Tuning a minibinder against a MarR family regulator

The starting design was a 67-residue minibinder whose two helices, joined by a loop, lay along a helical face of a MarR family EPS-associated transcriptional regulator from unclassified Candidatus Omnitrophota. All structures and outcomes here were computed, not measured.

Target sequence: MDEHDLLKEDTLNIIREVGDNPSLNQRVLSKKLDISLGKTNYLLKELAKKGIIKIASFSKNPGKAKKVKYLLTQKGLSEKMNLTYHFLKVKERQFEALKREYEKIQEANNVEQKDHSDNRGDRLLREEVHRDSPKEL

Starting binder: MLEELEREIDRLFEEVEREFKRLFRRFRRGEPIDKDEFDELSEKFARVRELVEEFARELKEEEEDED

Computed backbone of the complex, before any changes:
Amino acid sequence: MDEHDLLKEDTLNIIREVGDNPSLNQRVLSKKLDISLGKTNYLLKELAKKGIIKIASFSKNPGKAKKVKYLLTQKGLSEKMNLTYHFLKVKERQFEALKREYEKIQEANNVEQKDHSDNRGDRLLREEVHRDSPKEL
Amino acid sequence: MLEELEREIDRLFEEVEREFKRLFRRFRRGEPIDKDEFDELSEKFARVRELVEEFARELKEEEEDED
Repeated sequence: MDEHDLLKEDTLNIIREVGDNPSLNQRVLSKKLDISLGKTNYLLKELAKKGIIKIASFSKNPGKAKKVKYLLTQKGLSEKMNLTYHFLKVKERQFEALKREYEKIQEANNVEQKDHSDNRGDRLLREEVHRDSPKEL
Repeated sequence: MLEELEREIDRLFEEVEREFKRLFRRFRRGEPIDKDEFDELSEKFARVRELVEEFARELKEEEEDED
């Protein structure tokens, strides 16, 4: 897998999670996406530097740890959709390849079943009277 | 609204990713798969693409013109 695509995929996944759960902390995000905490921090900082997300810090209650929220900007929505379209096309190609493999197997099975159907009915050999089925008409 | 459209795209794309992953695993195991399952997933792929393209048009109109 291309290293650039891996980074783009991690970037998209971070953007999606930020959109879904703005209060998600970096440690939870790192575990959910199965990437290192250091990489998570790096990507969040780069996204903030590029204006794709905004980082907001709140601490309203004394004695509580500072809360961090990540907000997706309008530039971030555009980038999210560009990345989504990119990976959509990648997935469509993979899907089409799988569909072609499926169709090849179905064609091979049709030919094989016509030639070997009697052997499968052999569990019973009951279709030794198969002369009725294939020759009936 | 762009925000509603973005949520719909997100939801459908995640659904498509999950369904494709499940279909791919079933295929590798040799499990039987109906052709209709491929057709249904193909339509969902096309739908996500249409929504993303619509989002791009709506975003361009909303920015009005930077461009």

The binder's F13, F20, F27, F38 and F45 covered a largely hydrophobic strip that included the target's L88, F95, L98 and Y102. Salt bridges to the target's R16, K80, E92 and K99 flanked this core. Each mutant was made from the baseline, meaning the best design so far, and mutations always refer to binder positions.

L41I+R49Y changed a leucine resting on target F95 and an arginine that lay against target Y85 and L88 and paired with E92. The prediction was essentially unchanged binding. I41 still met F95, while Y49 hydrogen-bonded to target E92 and the K89 backbone, perhaps offsetting the lost salt bridge.

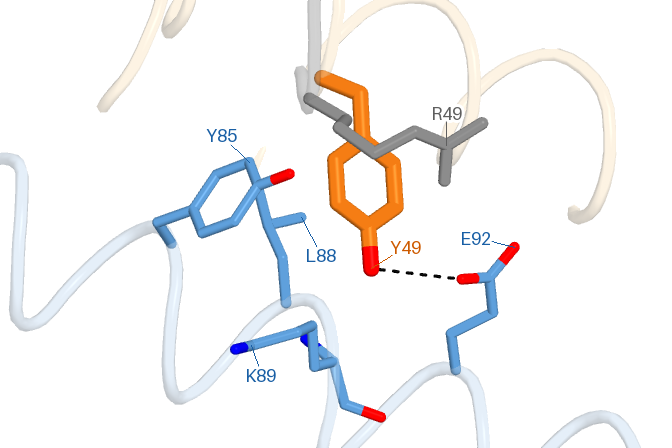
R49Y beside target Y85, L88, K89 and E92, with the old side chain gray, the new one orange and target residues blue. The close-ups each come from a single predicted structure, whose polar contacts are dashed; the discussion ignores those that don't recur across predictions.

I9G+F13E+F38H replaced I9, which touched target M81; F13, which touched target R16, T84, F87 and L88; and F38, which touched target F95, L98, K99 and Y102. The calculation placed it far below the baseline. No reliable pose emerged. Stripping hydrophobic surface from both helices while adding a charge was the likely cause, though no single mutation could be blamed.

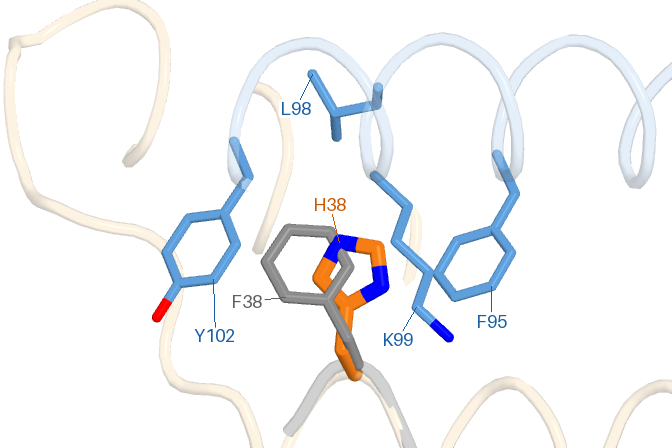
F38H overlaid on the baseline pose, with target F95, L98, K99 and Y102.

F27L+I33A+F45Y altered a ring lying on target L98, E101, Y102 and I105, a loop residue whose backbone bonded to Y102, and a ring set among target L88, K91, E92 and F95. This mutant was predicted to be a weaker binder. L27 lost E101 and I105, A33 kept its hydrogen bond, and Y45 kept its neighbors. Reduced coverage, or the cost of burying the new hydroxyl, may have been responsible.

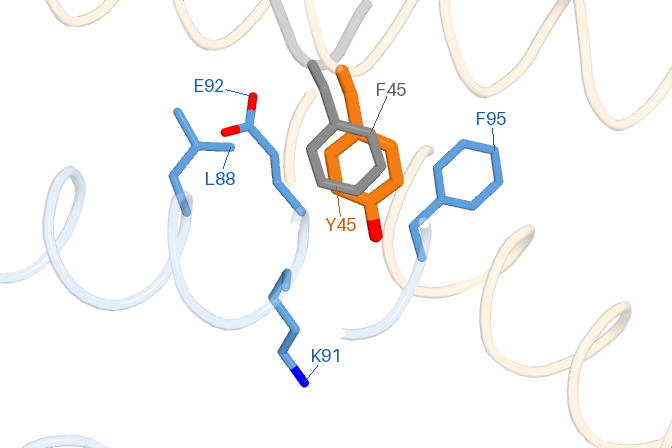
F45Y among target L88, K91, E92 and F95.

F27Y+V52A+E62I revisited F27 and changed a valine against target Y85 and a glutamate grazing target Q74. Predicted binding hardly moved. Y27 held only target L98 and E101, A52 barely reached Y85, and I62 had no steady partner. Gains elsewhere, including a hydrogen bond from binder S42 to target K99, may have compensated.

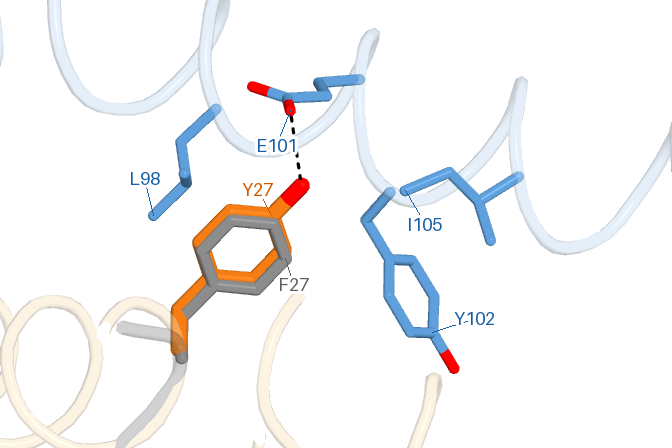
F27Y with target L98, E101, Y102 and I105, the old binder overlaid on the new pose.

E6D+P32R+E63M shortened a glutamate that lay on target L77, K80 and M81, and replaced two residues without steady contacts. The prediction put it above the baseline. D6 retained only the salt bridge to K80, R32 brushed target Y102, and M63 settled against target Q74, while binder I33 gained packing on Y102. New contacts at both ends of the interface plausibly helped. All three mutations were carried forward.

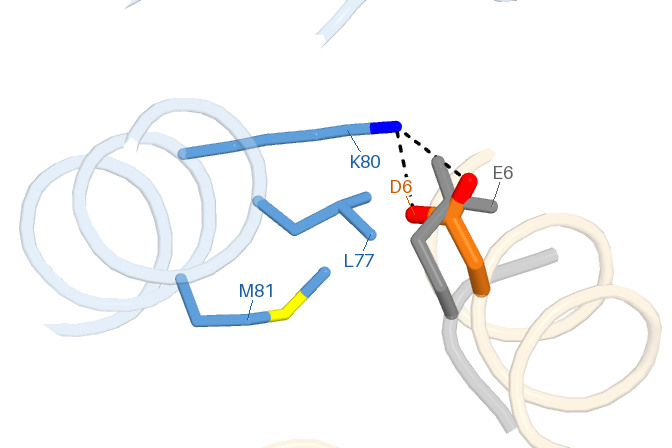
E6D beside target L77, K80 and M81.

F20Y+L41G changed two residues on target F95, the first of which also met Q94 and L98. Its computed binding was about the same as the new baseline's. Y20 kept those contacts, G41 nearly lost F95, and binder E17 gained a salt bridge to target K91. The leucine seemed dispensable, perhaps because other side chains still covered F95.

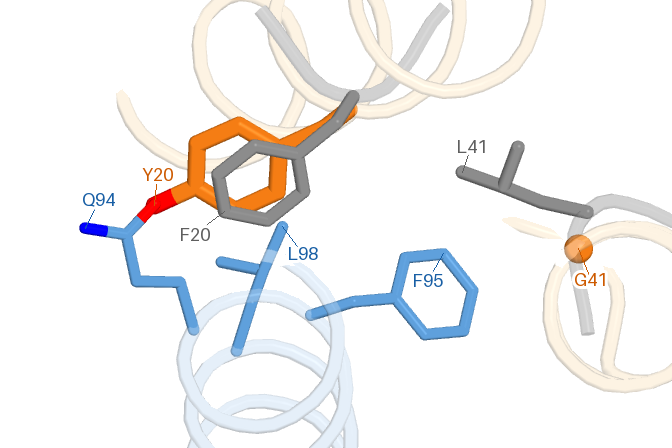
F20Y+L41G with target Q94, F95 and L98.

D10E+R49K conserved two charges: D10 touched target R16 and paired with K80, and R49 paired with target E92. No real effect on binding was predicted. Both salt bridges survived, and E10 remained close to the like-charged target D20. Charge probably mattered more here than side-chain length.

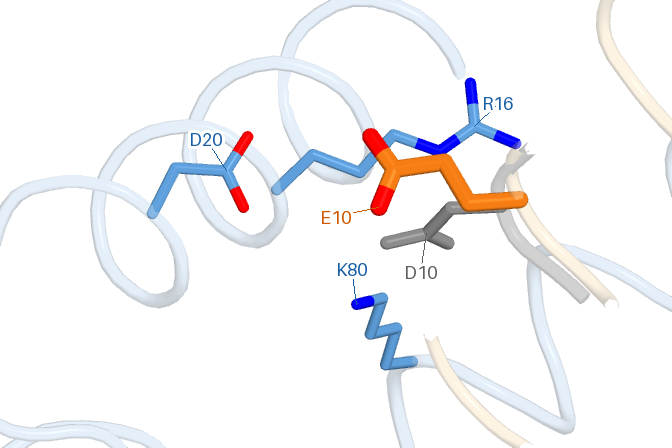
D10E beside target R16, D20 and K80.

E17K+F38M reversed a charge near target E9 and replaced the ring on target F95, K99 and Y102. It was modelled as level with the baseline. K17 sat near target R16, apparently trading one repulsion for another. M38 kept the ring's partners, suggesting that a flexible hydrophobic chain could serve there.

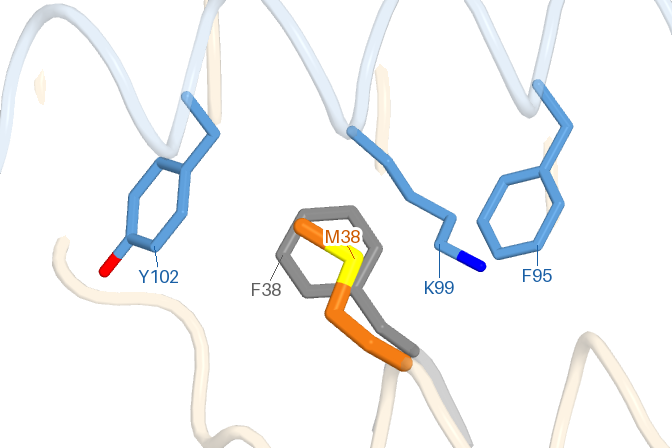
F38M against target F95, K99 and Y102.

D10E+V52I+E54R lengthened the acid paired with target K80, enlarged the valine on target M81 and Y85, and reversed a charge with no steady partner. The mutant was expected to bind much like the baseline. E10 kept its contacts, I52 exchanged M81 for target T84, and R54 stayed unengaged. Binder E53 lost its hydrogen bond to Y85 at no evident net cost.

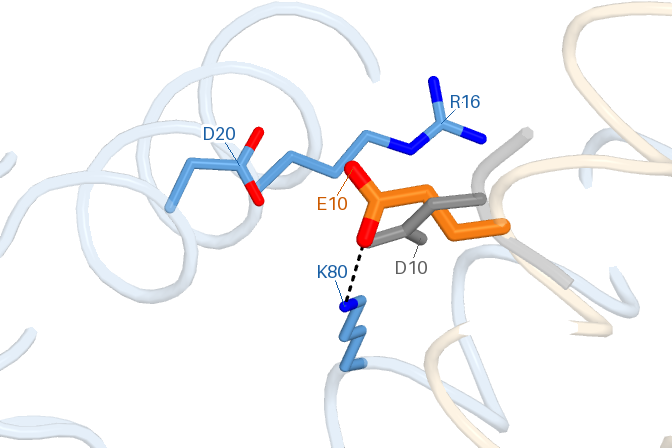
D10E with target R16, D20 and K80.

L23I+S42D changed a leucine grazing target F95 and L98 and a serine against F95. The predicted call was no change. I23 rested on F95, and D42 formed a salt bridge with target K99 but also approached target E96, so attraction and repulsion may have cancelled.

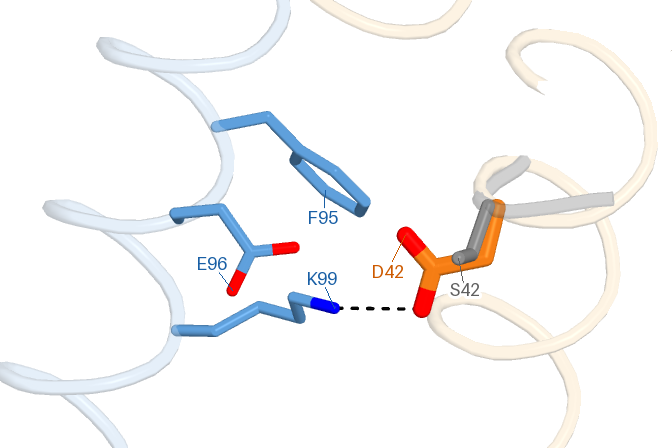
S42D beside target F95, E96 and K99.

D6E+V52I restored the original acid opposite target K80 and again enlarged the valine on target M81 and Y85. The calculation left it even with the baseline. E6 regained M81 and I52 added target T84. This hinted that the earlier improvement owed more to P32R or E63M than to E6D, although V52I clouded the comparison.

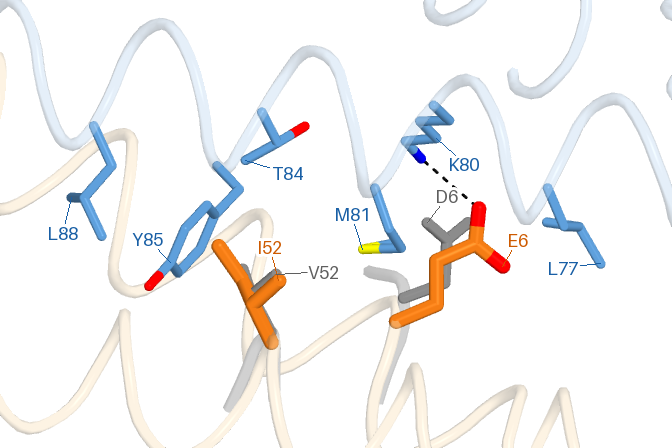
D6E+V52I with target L77, K80, M81, T84, Y85 and L88.

F20T+F27V shrank two first-helix rings whose contacts ran from target Q94 to I105. Predicted affinity stayed about the same. T20 retained only target F95, and V27 only L98 and Y102. The contacts did not explain this tolerance, but it made F27L a less likely cause of the earlier decline with F27L+I33A+F45Y.

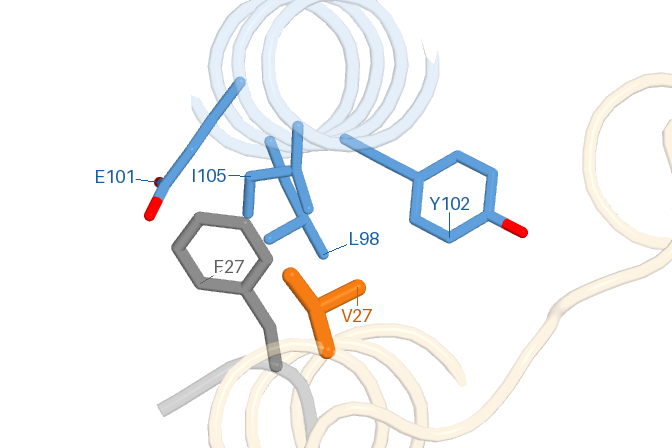
F27V beside target L98, E101, Y102 and I105.

E14D+A56K changed a first-helix glutamate that scarcely reached target R16 and a second-helix alanine with no steady contact. The prediction was enhanced binding. D14 formed a salt bridge with R16, while K56 lay on target M81 and hydrogen-bonded to N82. The backbone of binder D10 also bonded to R16. The shorter acid probably suited the arginine's position, and lysine offered both a hydrocarbon stem and a polar tip. Their contributions were not separated, and both entered the baseline.

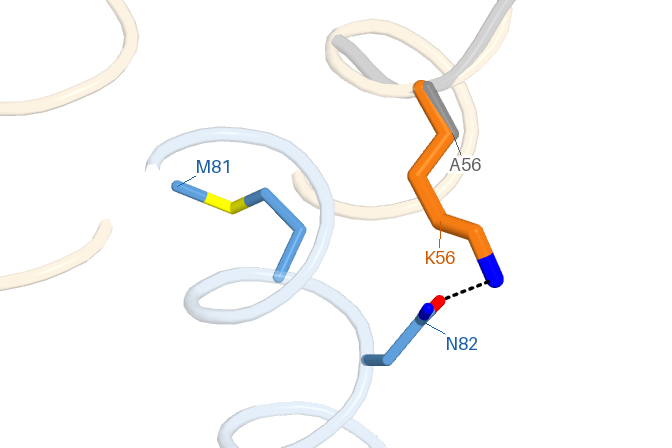
A56K beside target M81 and N82.

D10E+F20L+V52I altered the acid now bridging target R16 and K80, the ring on target Q94, F95 and L98, and the valine on target M81 and Y85. It was computed to match the updated baseline. E10 kept both bridges, L20 met target K91 and F95, and I52 added target T84. These similar side chains apparently did equivalent work.

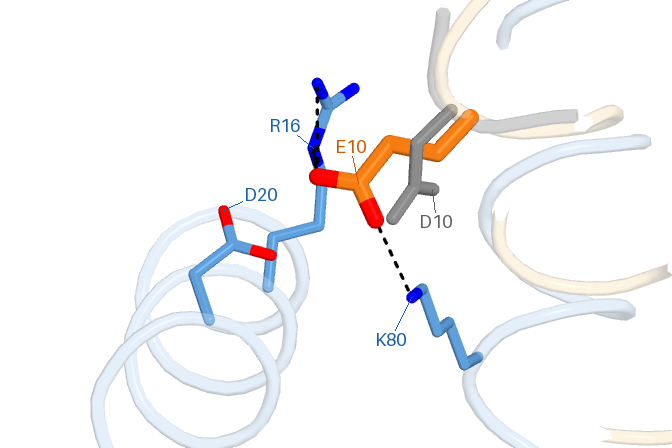
D10E among target R16, D20 and K80.

V16I+R49K changed a valine lacking steady contacts and the arginine on target Y85 and E92. This mutant was predicted to bind about as well as the baseline. I16 only skimmed target L88 and K91, likely too lightly to matter, and K49 preserved the salt bridge while touching L88.

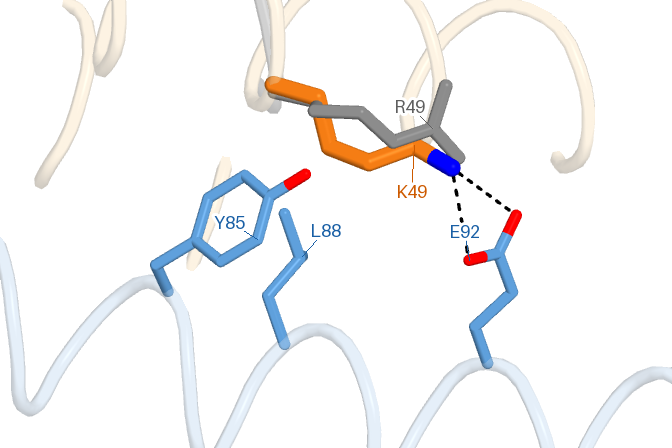
R49K beside target Y85, L88 and E92.

F24V+I33V+R49K combined the same arginine swap with smaller side chains at F24, on target L98, and I33, on target Y102. Modelled binding was largely unaffected. Both valines barely reached those partners, and K49 still paired with target E92. Neighbors may have filled in, since binder F38 gained L98 and the backbone of binder K35 bonded to Y102.

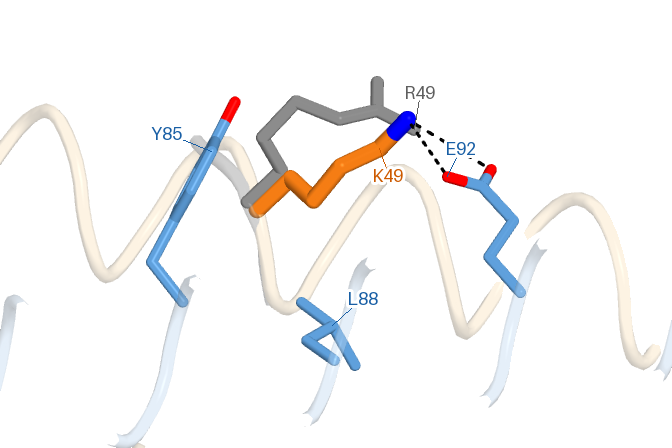
R49K with target Y85, L88 and E92.

F13Q+F24I+V52F replaced the ring on target T84, F87 and L88, the ring on target L98, and the valine on target M81 and Y85. The prediction placed it below the baseline. Q13 lost F87 and L88, I24 only grazed L98, and F52 kept the valine's partners. Binder D10 also lost its packing and backbone bond to target R16. Because shrinking F24 had been tolerated, losing F13 was the likeliest cause, though crowding by F52 remained possible.

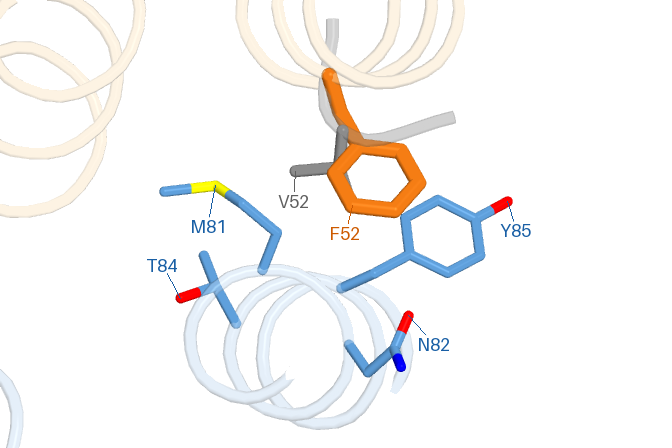
V52F beside target M81, N82, T84 and Y85.

The best design overall was E6D+E14D+P32R+A56K+E63M, which had a confidently modelled interface and was predicted to bind better than the start.

Final binder: MLEELDREIDRLFDEVEREFKRLFRRFRRGERIDKDEFDELSEKFARVRELVEEFKRELKEEMEDED

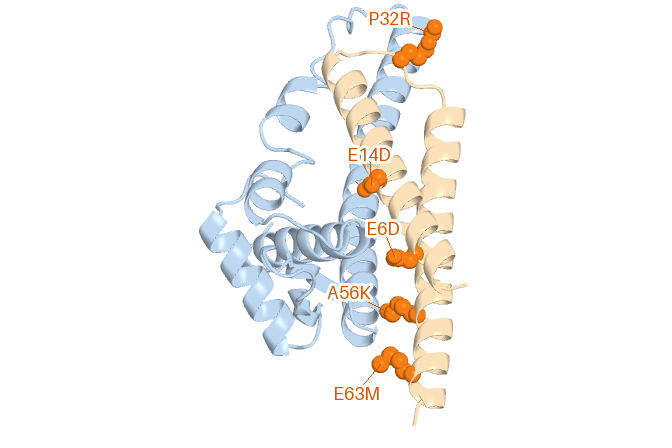
The final complex, with the target pale blue, the binder pale orange and side chains that differ from the start as orange spheres.

Against this target, the predictions favored a hydrophobic core with polar partners around its rim. Phenylalanine at binder positions 13 and 45 looked most worth keeping, since every mutant that replaced either fared worse, although always alongside other mutations. Position 38 accepted phenylalanine or methionine against target F95 and Y102, while positions 20, 24, 27 and 41 tolerated smaller residues, and position 52 took alanine, valine or isoleucine.

At the rim, the predictions favored acids at binder positions 6, 10 and 14 facing target K80 and R16, and a basic or hydrogen-bonding residue at 49 facing target E92. The predicted gains came with added peripheral contacts, including binder D14 to target R16, binder K56 to target M81 and N82, and binder M63 to target Q74. The changes to avoid appeared to be polar residues at position 13 and the simultaneous loss of hydrophobic side chains at 9, 13 and 38, with tyrosine at 45 and phenylalanine at 52 also suspect.